Substitutions in a minibinder against Calpain-B

The target was Calpain-B: MKEYDEEIGLTQPDEEVQVQETEEEKSKDQEVKDFFASIAGEDLEVDCYELQEILDFALKKEFTFDGFSLDVCRSMVAMMDVDRSGKLGLEEFKHLWTDIRTWKNVFKQYDIDHSGSLNTIELRAALHSAGYRLNFHVLRALVLRYGKKGKINFDDFIMCAVKLKTMIETFQERDPRKTLMATFTLDEWVEKTMYS

The starting binder was: GELTPKALARLLRENSGKGYSRRTQIQIDILAFMLFDAQDELEAVRQGRAGGMSAAQRRRRMRELEAEISDLERQIRERLAQ

Co-folded model of the target and the binder:
């Protein structure tokens, strides 16, 4: 049975911080919010189409691929969309960006020959470095589902990471004592996993 | 120069009359967000709040972030200059 690595997630989410911010920190936070509002428009939220445009602009040149797929962008929105609005507000977008930065760094670290894609061995090492210790059957399933001729480009890697993070966090919410067992009703399981 | 949030806000106000296209303005805003995020991460790494790194890994990460910040500042300034 595979051990959890939940003590070290892909991101290092702070628990709710009780520290009072300085006036300078509050002013900086407001300016960041103002820039986000410019990106998001009047509703102050970003949908998967806008996310695709943002990520292509920000990251496409750093990798060998044709840009982020809409499926990946939809999955990223679903992963962060706790209130099920179908869009990302500022805090959800910031958390997503932190994850993407982590995954970018890991992918580049393990793309040793700079081909823009990972083979199965490199994928396993990358996911392990990102905090996911996978048995062979899970790894093979990821390559079969998301790989292209056994190779994983950055868009594919993000999809793997998003799927893993969503599934593992859903399970961990029902297994706080790390027994590696969780109980769901059928309806709960389908509801919690369908939007992904 | 270094682009803090205040400095960038001032620079954008100084250039507000140039009539940038909506596409260019959105690109500047995305770059600004990326810049502020990278600056926050750099500060966290400098202060040791980005746990799980050796000293060598921390130094490498800092150099990467500094290079990213410099490139983002360049891209912002280029678009402001049209």

Nothing was tested at the bench, so every structure and every effect on binding was a model's prediction.

We began with I26→H, in the binder's second helix, and this mutant scored level with its parent, the starting design. The isoleucine had no steady partner, whereas histidine rested against target I39. Binder F33 also reached I39, but it lost target W97, and binder D29 lost I39. The gains and losses may have cancelled, and the parent stayed.

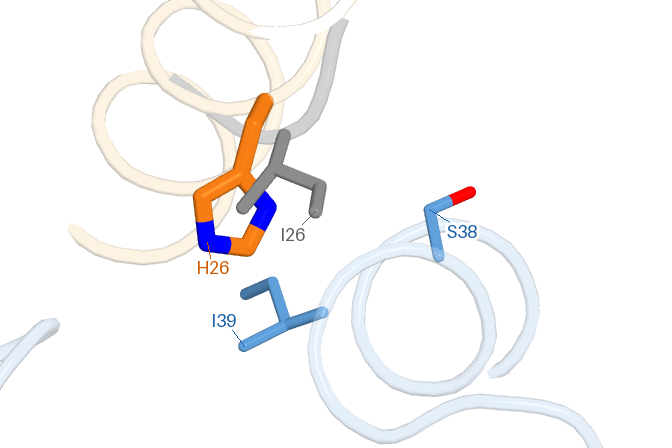
I26→H is shown with the old side chain in gray, the new one in orange, and target S38 and I39 in blue. Each close-up shows one of several predicted models, with close polar atoms joined by dashes; the text goes by what most predictions agree on, which may be fewer bonds.

F33→H, further along that helix, was inferior by the score. The phenylalanine had nestled among target V32, F93, K94 and W97, and with histidine the binder could not be placed reliably. That largely hydrophobic pocket probably suited a polar ring poorly.

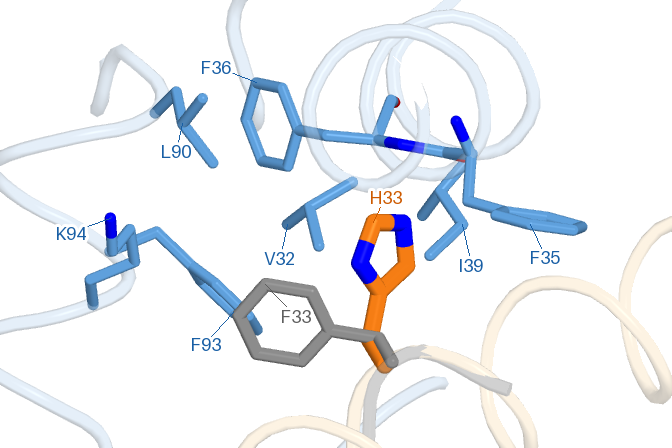
F33→H is laid onto the parent's pose, among target V32, F35, F36, I39, L90, F93 and K94.

The double mutant A32→S/E68→N, spanning the second and third helices, scored below the parent. Binder A32 had lain against target F35, and binder E68 had formed a salt bridge with target R101. The mutant had no trustworthy pose. A hydroxyl beside an aromatic ring could have hurt, as could the missing charge, and the two could not be separated.

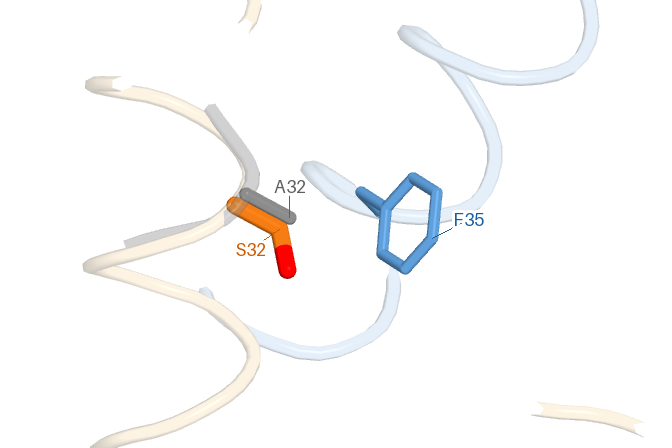
A32→S is overlaid on the parent's pose beside target F35.

With Q27→D, in the second helix, the design was inferior by the score. Glutamine had leaned on target F57, and aspartate left the binder's placement uncertain. Perhaps the shorter side chain offered the ring too little nonpolar surface.

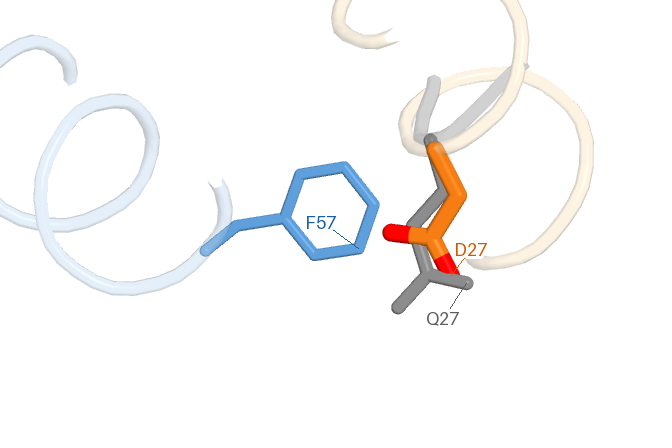
Q27→D is superimposed on the parent's pose next to target F57.

Next came Q25→K/D29→Q, both in the second helix, which scored above the parent. Position 25 went from having no steady contact to grazing target I39. Binder D29 had touched target F35, S38 and I39, with a hydrogen bond to S38, while glutamine lay against target F36 and I39. The whole binder shifted: its P5 reached target V32, its L12 reached I39, and its R23 paired with E53, although its I30 lost I39 and F57. Taking a charge off a hydrophobic surface plausibly helped, but neither substitution was tried alone. Both went into the new parent.

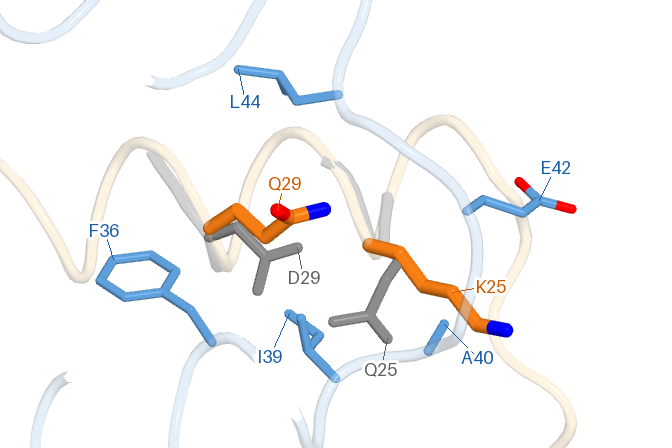
Q25→K/D29→Q is shown with the old binder laid onto the new pose, near target F36, I39, A40, E42 and L44.

On this background, I26→H was superior by the score and was carried forward. In the shifted pose isoleucine had touched target L44, and histidine met target V46, E50 and I54. Binder I30 gained target F57 and A58, although binder E41 lost its salt bridge to R101. A ring with polar nitrogens may have suited this partly greasy, partly acidic patch. The same substitution had been neutral earlier, so its value apparently depended on the neighbouring residues and the pose.

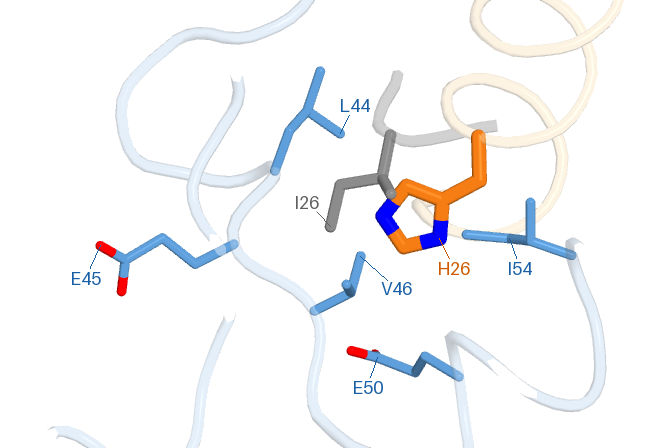
I26→H is shown with target L44, E45, V46, E50 and I54.

The mutant Q29→I scored far above the parent and replaced it. Glutamine had by then been resting only on target F36, whereas isoleucine fitted against target F36, I39 and A40, and binder L12 recovered an earlier contact with target F35. Position 29 had thus gone from charged to neutral polar to hydrophobic. The likely lesson was that this nonpolar patch preferred a side chain that could be buried without giving up hydrogen bonds to water.

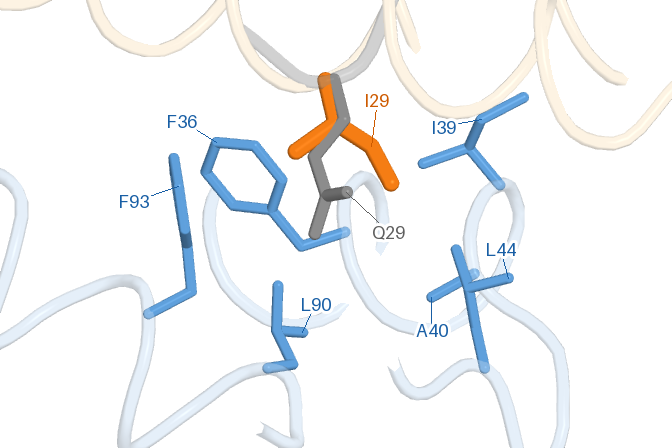
Q29→I is shown among target F36, I39, A40, L44, L90 and F93.

In the first helix, K6→Y left the score about the same and was not kept. Lysine had lain against target E31, which tyrosine only brushed, suggesting that little depended on that contact.

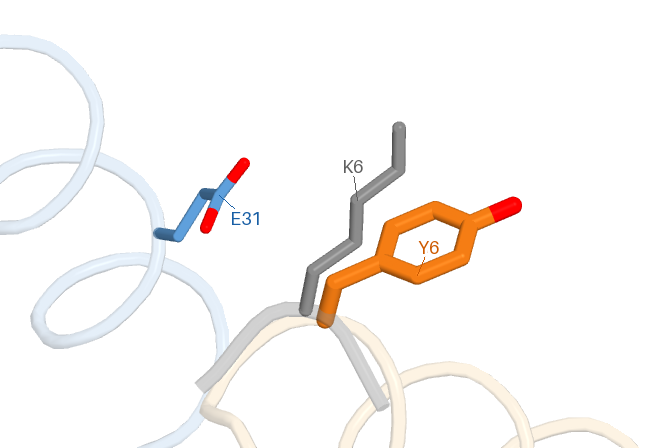
K6→Y is shown beside target E31.

D40→W, late in the second helix, scored on a par with the parent, which stayed. Aspartate had scarcely reached target K28, and tryptophan found no lasting partner. A large hydrophobic ring presumably earned nothing without a surface to cover.

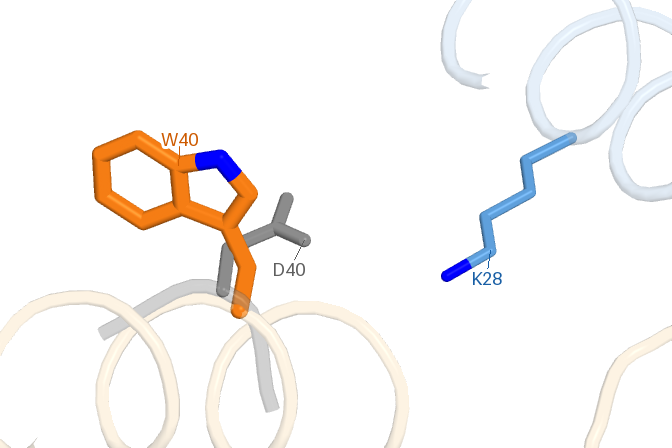
D40→W is shown near target K28.

The binder's F36→M, also in the second helix, made no real difference to the score and was set aside. Both side chains sat against the target's V32 and F36, so a flexible hydrophobic chain seemed able to stand in for the ring.

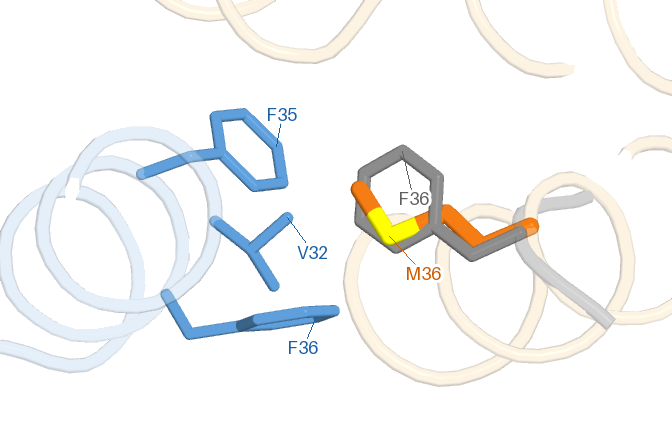
Binder F36→M is shown with target V32, F35 and F36.

Q27→E/F33→I scored level with the parent and did not displace it. Glutamate kept the contact with target F57. Isoleucine kept target F36, F93, K94 and W97 but gave up L90, and elsewhere binder R23 lost its salt bridge to E53. Set beside the earlier aspartate and histidine, this suggested that length mattered more than charge at 27, and hydrophobicity more than aromaticity at 33, though the parent had changed in between.

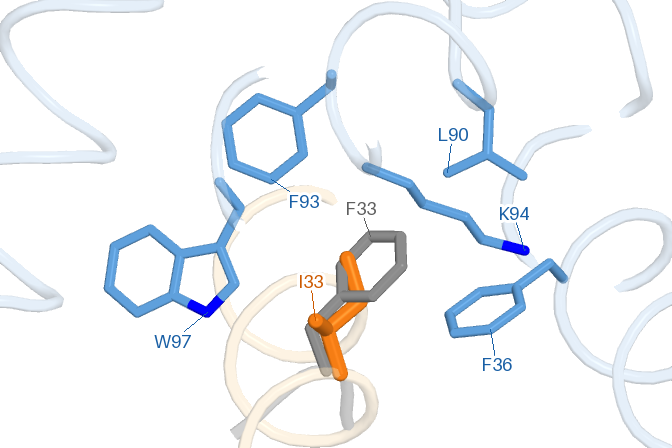
F33→I is shown among target F36, L90, F93, K94 and W97.

Another second-helix pair, I28→E/F33→I, was inferior by the score. Binder I28 had pressed on target I39, which glutamate hardly touched, while position 33 again lost only L90. Binder K25 moved from target I39 to A40, and binder H26 lost target L44. Because F33→I had been tolerated in the previous pair, suspicion fell on the charge placed beside I39, although that substitution was not isolated.

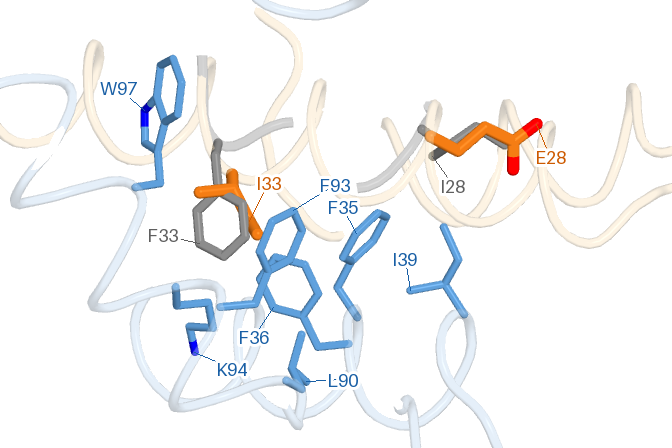
I28→E/F33→I is shown with target F35, F36, I39, L90, F93, K94 and W97.

For K25→R/F33→I the score was essentially unchanged, and the parent remained. Arginine kept target I39 and added L44, while isoleucine held target F36, F93 and W97 without L90 or K94. Binder D37 also lost its hydrogen bond to W97. The pocket again seemed to accept an aliphatic residue, though some compensation from arginine was possible.

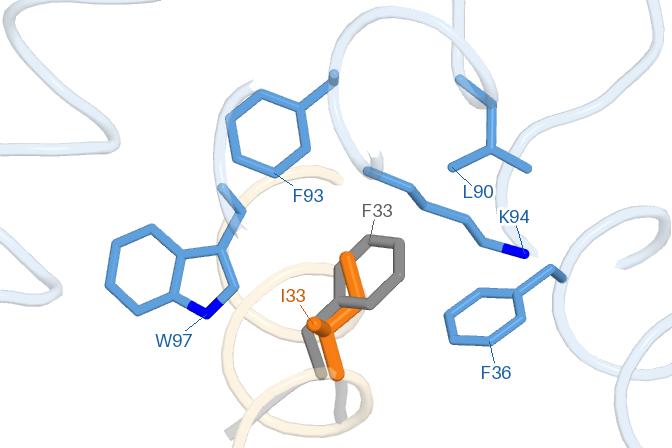
F33→I is shown against target F36, L90, F93, K94 and W97.

L80→I, near the end of the third helix, scored alongside the parent and was dropped. Neither residue made steady contact with the target, which probably explained the indifference.

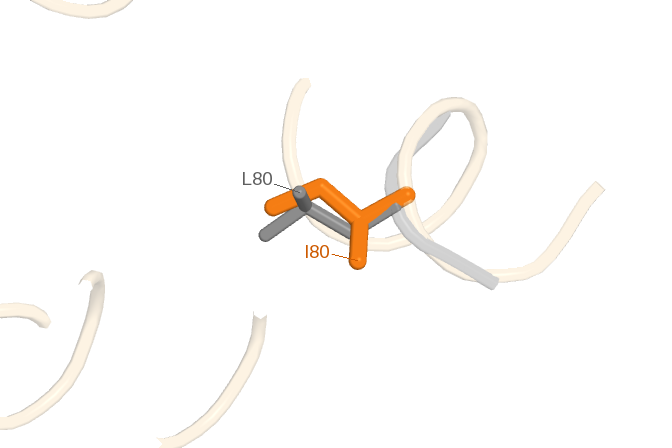
L80→I is shown with no target residue near enough to be drawn.

Back in the first helix, K6→N was comparable by the score and was not adopted. Asparagine touched target E31 as lysine had, so the positive charge appeared dispensable.

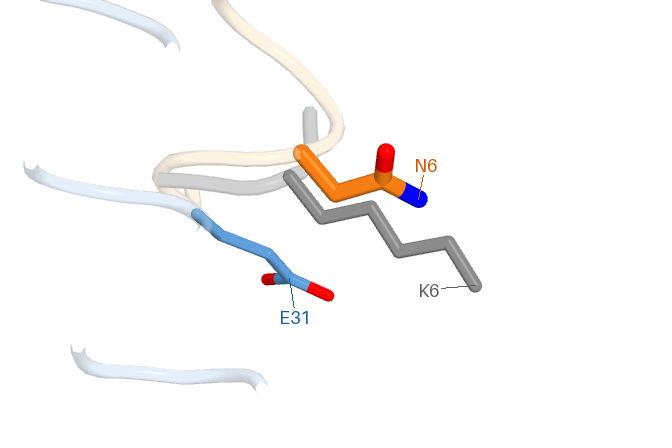
K6→N is shown next to target E31.

At the same position, K6→R scored about even with the parent, which was retained. Arginine did form a salt bridge with target E31, but exposed ion pairs often gain little over their interactions with water, and that may have applied here.

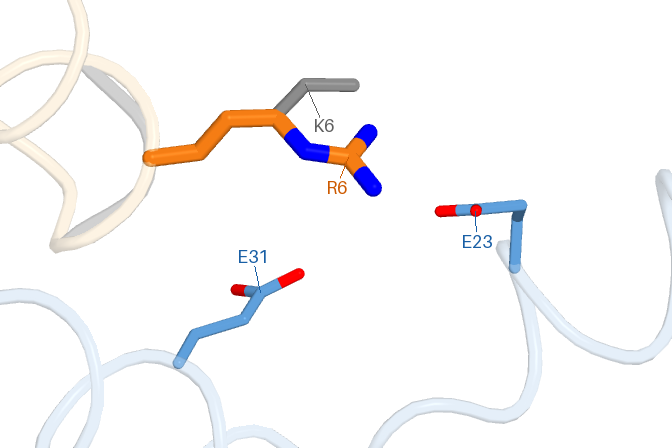
K6→R is shown with target E23 and E31.

The second-helix mutant I28→N scored far below the parent. Isoleucine had covered target I39, and asparagine made no steady contact. The binder shifted, its L12 and K25 both came off I39, and its D40 and E68 ended up near like charges, the target's D29 and E62 respectively. Together with the glutamate mutant, this suggested that a hydrophobic residue at 28 held the cluster around I39 in place.

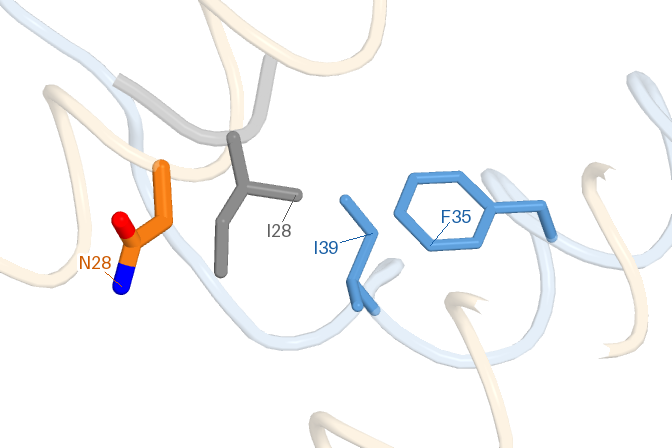
I28→N is shown near target F35 and I39.

With D40→E the score stayed about where it was, and the parent stood. Aspartate had only skimmed target K28, and the longer glutamate made no stable contact, consistent with a position at the edge of the interface.

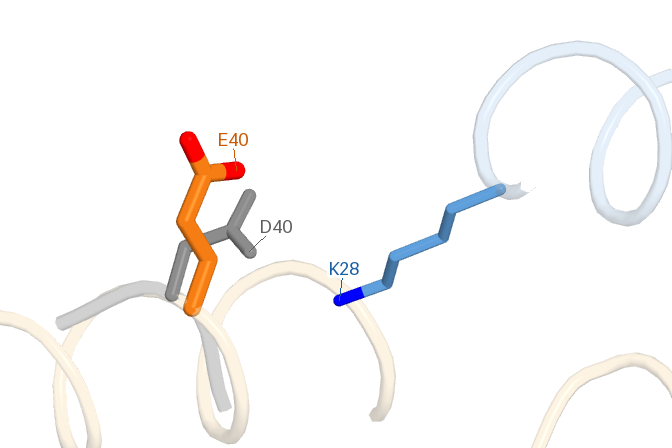
D40→E is shown beside target K28.

The best design overall carried Q25→K/I26→H/D29→I. It scored far above the starting binder, and its interface was predicted with confidence.

Its sequence was: GELTPKALARLLRENSGKGYSRRTKHQIIILAFMLFDAQDELEAVRQGRAGGMSAAQRRRRMRELEAEISDLERQIRERLAQ

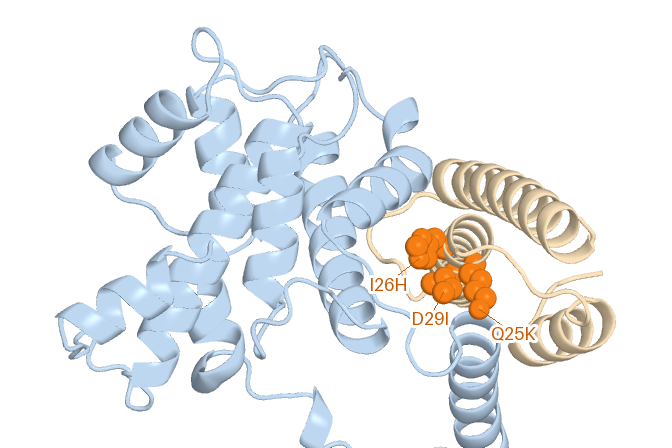
The whole final complex is shown with the target in pale blue, the binder in pale orange, and the side chains that differ from the start as orange spheres.

What the predictions favored against Calpain-B was a helix with a hydrophobic face. That meant nonpolar residues such as isoleucine at binder 28, against target I39, and at binder 29, against target F36, I39 and A40. Binder 33 called for a hydrophobic side chain beside target F93 and W97, and binder 36 accepted phenylalanine or methionine. Once the pose had shifted, histidine was preferred at binder 26, near target V46, E50 and I54, while binder 27 seemed to need the reach of glutamine or glutamate to lie on target F57.

The binder's L8, L12, I30, L31, A32 and M34 extended the modelled hydrophobic surface, and its R22, R23 and D37 formed salt bridges with target E50, E53 and R101, though none of these was varied alone. Substitutions at binder 6, 40 and 80 offered no gain. The predictions argued against polar or charged residues at 28 and 29, histidine at 33, aspartate at 27, and the pair A32→S/E68→N.